Substitutions in a minibinder against bacterial Archease

Target, bacterial Archease: MNTDDQGFREIEHTADWSIEVWAPDMVGLLKEAAAGMYALSQTEIDDNFEVSRDFTLKIDDKESLVVDFLSELLYLGEMEQLAFNEFNLSLNNSLLIVTLRGGKITSQSKEIKAVTYHDLNIQTRDSLLWTNIVFDV

Starting binder: NIPEEARRELVAVMRVLMGLLFELFAESEADPDVTDDELDALAEMMWYVQQIIRNADSAEKVVQYYAQFLEYLAEYERAVAERLQ

The two are predicted to dock like this:
Amino acid sequence: MNTDDQGFREIEHTADWSIEVWAPDMVGLLKEAAAGMYALSQTEIDDNFEVSRDFTLKIDDKESLVVDFLSELLYLGEMEQLAFNEFNLSLNNSLLIVTLRGGKITSQSKEIKAVTYHDLNIQTRDSLLWTNIVFDV
Amino acid sequence: NIPEEARRELVAVMRVLMGLLFELFAESEADPDVTDDELDALAEMMWYVQQIIRNADSAEKVVQYYAQFLEYLAEYERAVAERLQ
């Protein structure tokens, strides 16, 4: 689940669900945030049919990028019943270039309604990026 | 409003274009002779193709985002021409 330099942790239960994530850079932070979100919702996929999706996101600030990235994943889950376990992310000037691989969702114990900005504040701690992410369920 | 069959066809065509743009971007990113201006314009083109896909049920938005795509296509062409000078 976690290494010393990156990972996520689910936070004690509240009315809304949350995770803590950390990584050495934004690409790692986004990957851990996605993995943490899928872990929180207990999302399983059937990868017999590998599926690829590509998209881009504008970068205004780091917090909005996290929200936009995870919101895109939630959109693909809701609209296409897809989730992803391979992430290829490239930062180019003002855009994040995303290639995802994954498959059809086969089970999910909780549907996340939205990613929120609540307590979302990316900080540098011991040379790692760190933040909480709170989901509306 | 765009009829559902036309929306599906538009999305299918745009997804093919997006795939080609992603391949072009990857090749361009790996090529040391390709300029940042080329990559920036190409990334913007990809963004607006995505907006067309996302908003394919709205003729007004499709036209608006397509106009933006064409602007960045022109920027890309200029950047390529500059490099080949």

All structures and changes in binding described here came from computation rather than experiment.

The first step applied F22L/R54Y to the starting binder, the initial template. F22, in helix 1, lay against target D54, F55, T56 and I97, while R54, in helix 2, formed a salt bridge with target E72 and touched target Y75. Predicted binding was reduced. The variant could not be placed reliably, and the loss of the ring at 22, the charge at 54 or both may have been responsible.

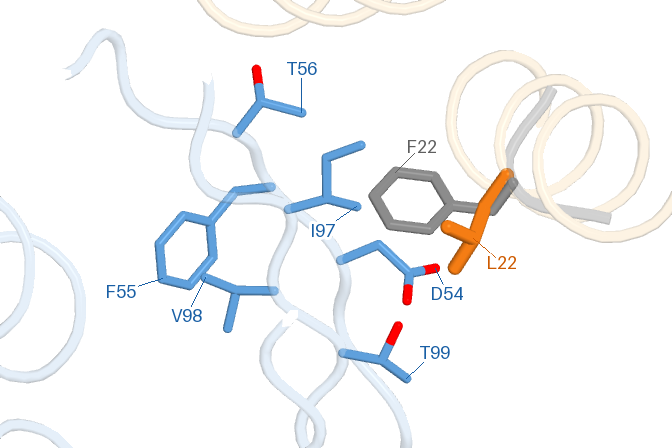
F22L, with the old side chain in gray, the new one in orange and target residues, including D54, F55, T56 and I97, in blue. Dashes in these pictures mark polar contacts in a single prediction; a bond that most other predictions lack is treated as absent in the text.

Step 2, F22W, enlarged the ring resting on target D54, F55, T56 and I97. The modelled interaction became weaker. No dependable binding mode emerged, suggesting that the bulkier indole fitted this surface poorly.

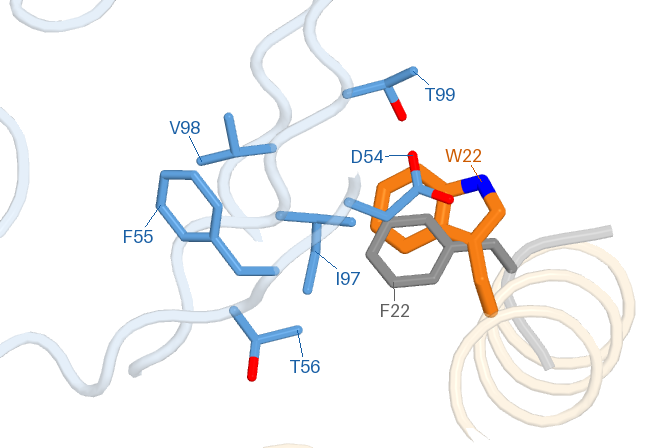
F22W beside target D54, F55, T56 and I97.

In step 3, A43R replaced a helix 2 alanine that touched target L95. Predicted binding fell. The binder's position became uncertain, perhaps because a long, charged side chain was hard to accommodate beside the leucine.

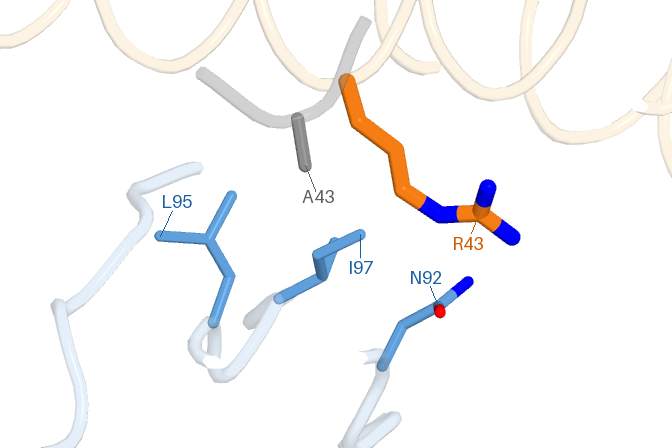
A43R near target N92, L95 and I97.

Step 4, M46A, shortened a helix 2 side chain lying against target T56 and I97. The modelled interaction became much stronger, and this variant became the template. A46 only grazed target T56, so the methionine may have crowded the interface and kept its neighbours from settling onto the target's strands.

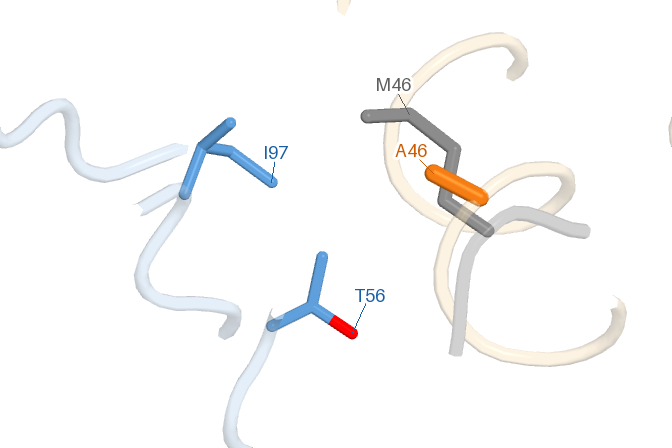
M46A opposite target T56 and I97.

Step 5 introduced E29D/D40E. E29, in helix 1, hydrogen-bonded to target S90, while D40, in helix 2, hydrogen-bonded to target N92 and the backbone of N93, against which it also rested. Predicted binding was greatly reduced. There was no reliable model of the complex; changing side-chain length could have misaligned the hydrogen bonds at either site.

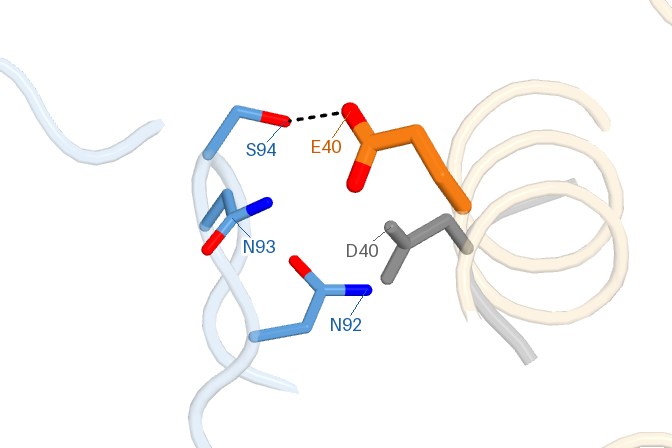
D40E beside target N92, N93 and S94.

In step 6, M18L altered a helix 1 residue in light contact with target D54 and F55. The modelled interaction weakened sharply. L18 made no consistent contact with the target, but losing so slight a touch did not readily explain so large an effect.

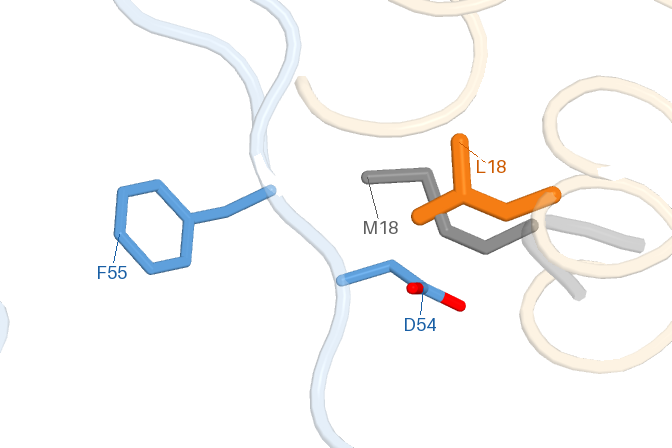
M18L near target D54 and F55.

Step 7, D40N/I53V, changed the aspartate bonded to target N92 and N93, together with a helix 2 isoleucine lacking any persistent target contact. Predicted binding improved, and both substitutions entered the template. N40 kept only the hydrogen bond to target N92, and V53 stayed off the interface. A neutral amide may be less costly to bury than a carboxylate, although the two substitutions' contributions were not separated.

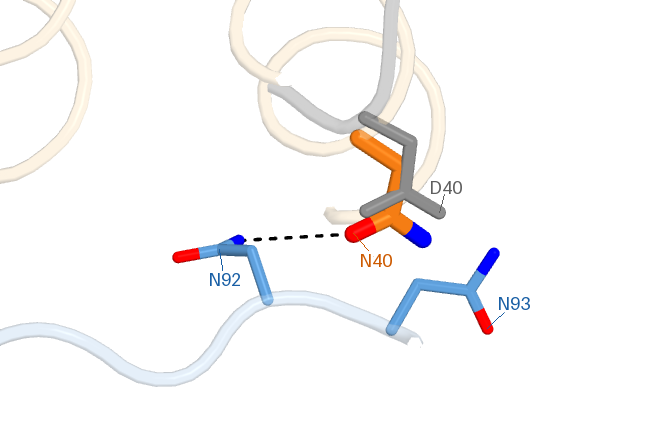
D40N beside target N92 and N93.

Step 8 tested N40D/W47Y. N40 hydrogen-bonded to target N92, and W47, in helix 2, covered target T56, L57, K58 and L95. Predicted binding was essentially unchanged, and the template was retained. Y47 kept these contacts except target L57, D40 bonded to target N92 and touched N93, and binder E44 gained a hydrogen bond to target N93. Either both substitutions were tolerated or their effects cancelled, leaving the value of a neutral residue at 40 in doubt.

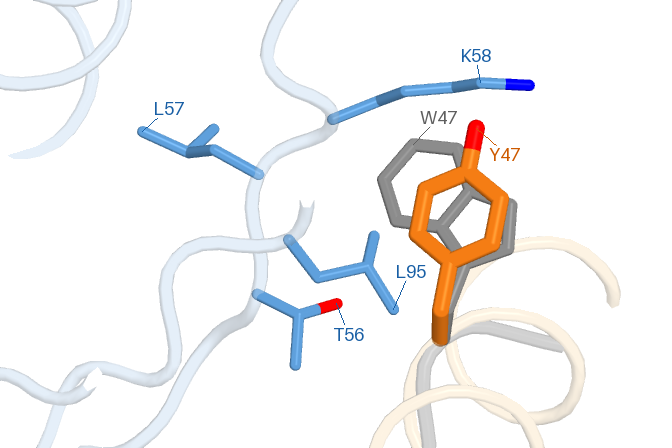
W47Y against target T56, L57, K58 and L95.

In step 9, L39M replaced a helix 2 leucine that brushed target N92. The modelled interaction was about as strong as before, and the leucine stayed. M39 was similarly peripheral, which probably explained the tolerance. Elsewhere, binder N40 gained contact with target N93 and binder E44 lost a salt bridge to target K58.

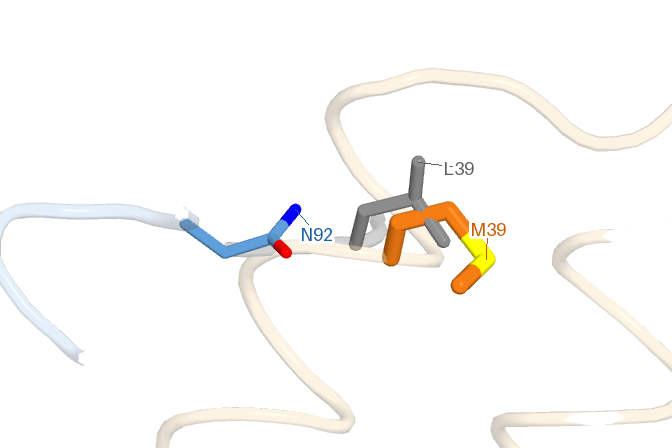
L39M near target N92.

Step 10 made Q50L/R54L in helix 2. Q50 lay against target F55 and T56 and hydrogen-bonded to the threonine's side chain and backbone, while R54 paired with target E72. Predicted binding dropped steeply. No trustworthy placement was found. Leucine can supply neither side-chain hydrogen bonds nor a salt bridge, so either loss could have mattered.

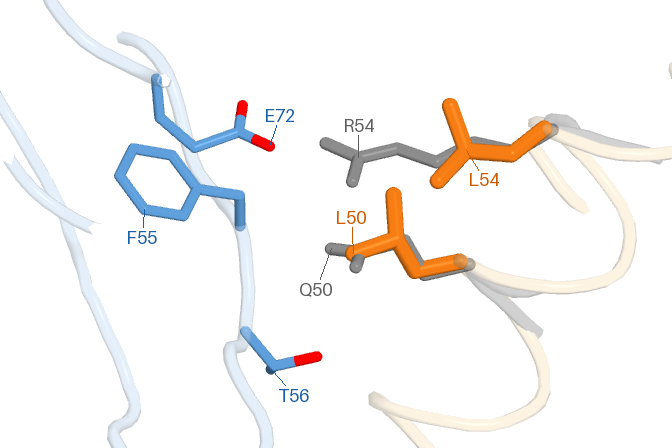
Q50L/R54L laid onto the template's pose, with target F55, T56 and E72.

In step 11, E29F exchanged the glutamate hydrogen-bonded to target S90 for an aromatic residue. The modelled interaction weakened. F29 lay against target S90, L91, N92 and I97, and the binder shifted. Its R15 formed a salt bridge with target E80 but also met the like-charged target R53, while binder F25 and N40 lost interactions with target N92, and binder A43 left target I97. The new packing apparently did not repay these disruptions.

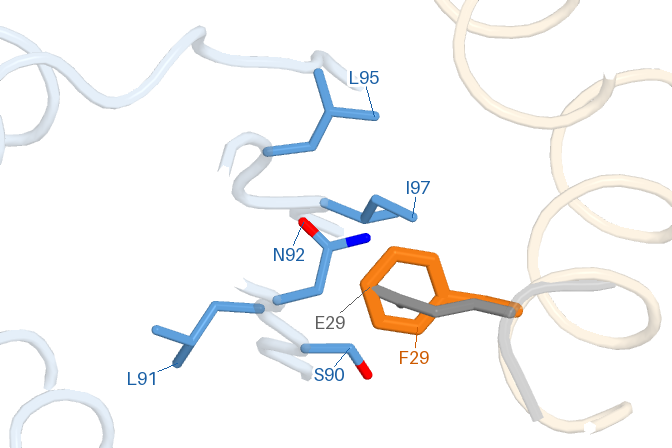
E29F with the old binder laid onto the new pose, near target S90, L91, N92 and I97.

Step 12, W47F, reduced the ring spanning target T56, L57, K58 and L95. Predicted binding held steady, and the template kept its tryptophan. F47 reached all of these but target L57, as tyrosine had, suggesting that a single aromatic ring sufficed here.

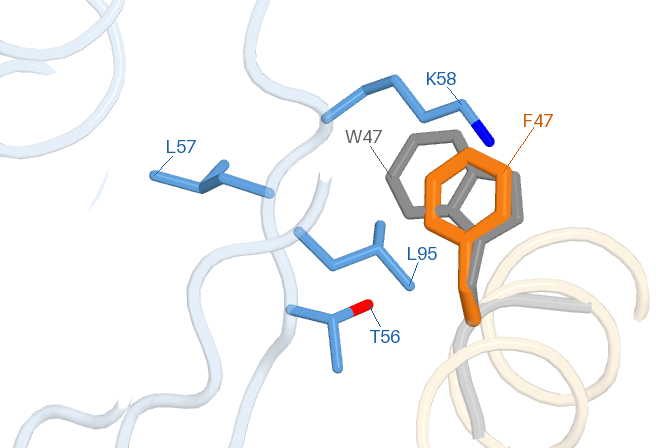
W47F against target T56, L57, K58 and L95.

In step 13, E29L put an aliphatic residue in place of the hydrogen-bond partner of target S90. A much weaker modelled interaction resulted. L29 only skimmed target S90, L91 and N92, binder A43 moved from target I97 to L95, and binder E44 lost contact with target L95. Together with the aspartate and phenylalanine variants, this suggested that the site needed both the reach and the polar tip of glutamate.

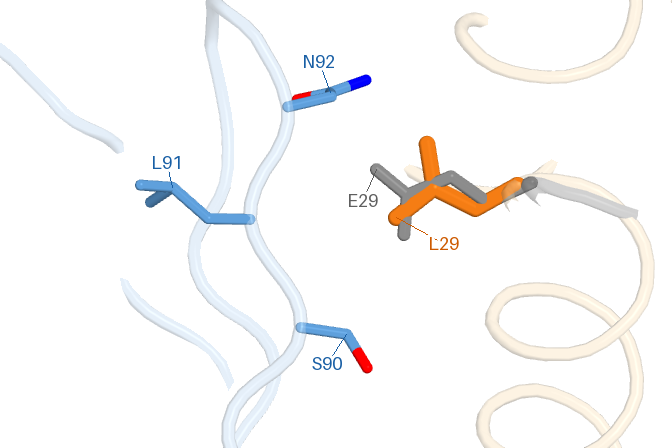
E29L with the old binder laid onto the new pose, near target S90, L91 and N92.

Step 14 applied F22L alone, removing the ring seated on target D54, F55, T56 and I97. Predicted binding was sharply reduced. The complex had no well-defined arrangement. Since tryptophan had also fared worse, this patch appeared to select for phenylalanine's size and flat shape as well as its hydrophobicity.

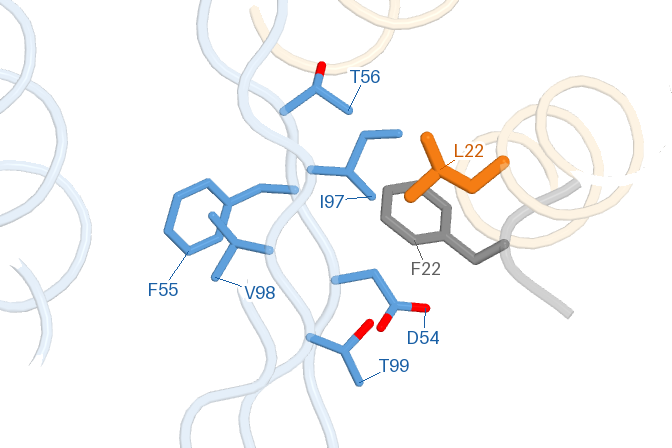
F22L beside target D54, F55, T56 and I97.

In step 15, G19P replaced a helix 1 glycine that had no lasting target contact. The modelled interaction grew stronger, and the substitution was carried forward. P19 lightly touched target D54, and binder E44 lost its salt bridge to target K58. These contacts did not explain the gain, particularly as proline usually disrupts helices; a subtle change in helix shape was one possibility.

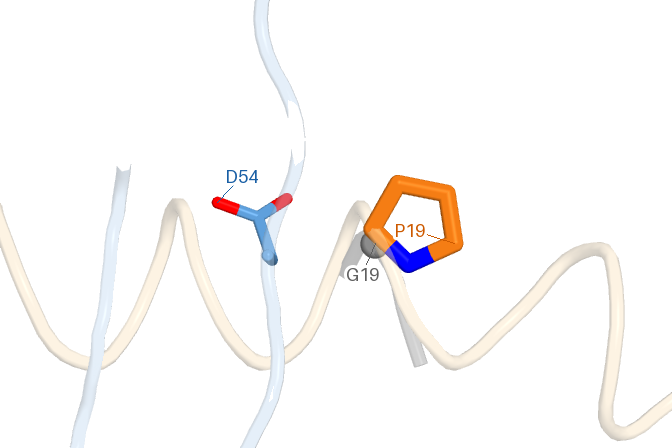
G19P near target D54.

Step 16, N40Q, lengthened the amide that now rested on target N93. There was no appreciable change in predicted binding, and asparagine was kept. Q40 touched the same residue, so the target loop seemed to accept either amide.

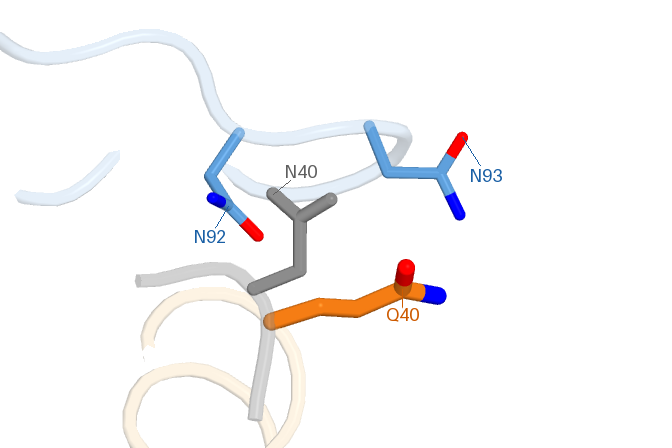
N40Q beside target N92 and N93.

Step 17, N40Y/A43I, enlarged the binder residues touching target N93 and I97, respectively. The modelled interaction became far weaker. The binder could not be positioned with confidence. Crowding was a plausible cause, consistent with A43R, but neither substitution could be singled out.

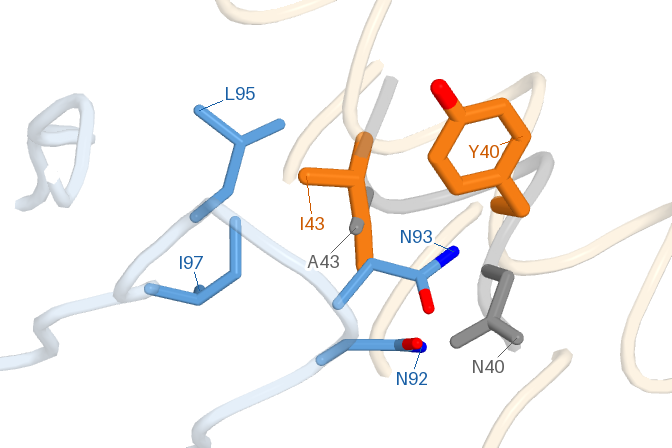
N40Y/A43I near target N92, N93, L95 and I97.

In step 18, E82R reversed a charge in helix 3, at a position without stable target contact. Predicted binding stayed about the same, and the substitution was not adopted. R82 was also away from the interface, which probably made its charge unimportant.

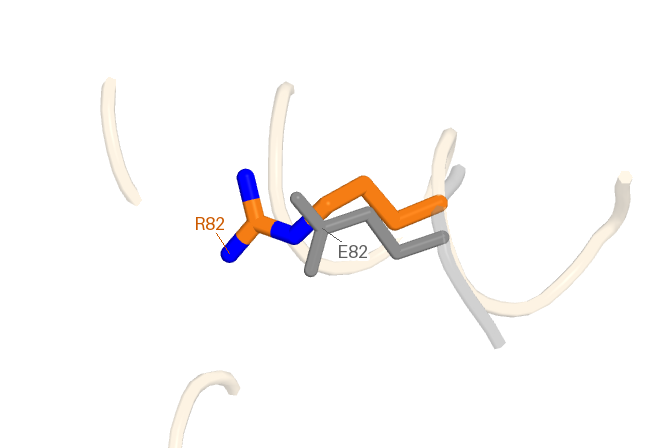
E82R, with no target residue close enough to be drawn.

The best design was the template established in step 15, carrying G19P/D40N/M46A/I53V. Its interface was modelled with confidence, and its predicted binding was much improved over the starting binder's.

Final binder: NIPEEARRELVAVMRVLMPLLFELFAESEADPDVTDDELNALAEMAWYVQQIVRNADSAEKVVQYYAQFLEYLAEYERAVAERLQ

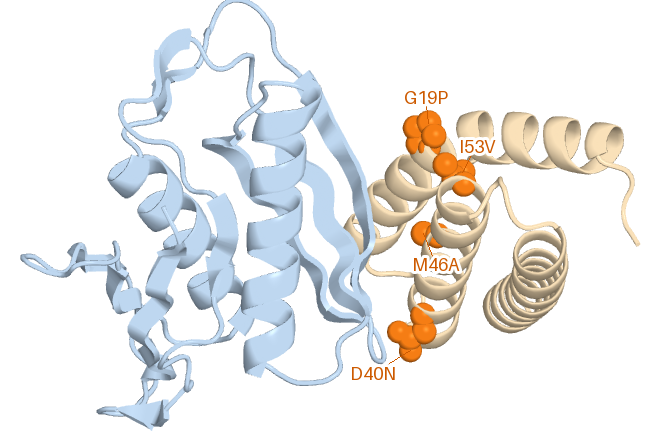
The final complex, with the target in pale blue, the binder in pale orange and side chains differing from the start as orange spheres.

Overall, the predictions favored a binder laying helices 1 and 2 across the target's strands, with aromatic packing flanked by polar contacts. Binder position 22 preferred phenylalanine over target D54, F55, T56 and I97, whereas position 47 accepted tryptophan, phenylalanine and probably tyrosine over target T56, K58 and L95. Binder F25, on target S90, N92 and I97, and binder E44, on target L95, were never varied. The favored polar residues were glutamate at 29 for target S90, asparagine or glutamine at 40 beside target N93, and glutamine at 50 and arginine at 54 for target T56 and E72, although those last two were never changed singly.

The predictions also favored alanine at binder positions 43 and 46, the largest gain having come from trimming the latter, along with methionine at 18 and proline at 19 for less evident reasons. They argued against resizing F22, putting bulk at 43 or 46, and trading the polar contacts for hydrophobic side chains.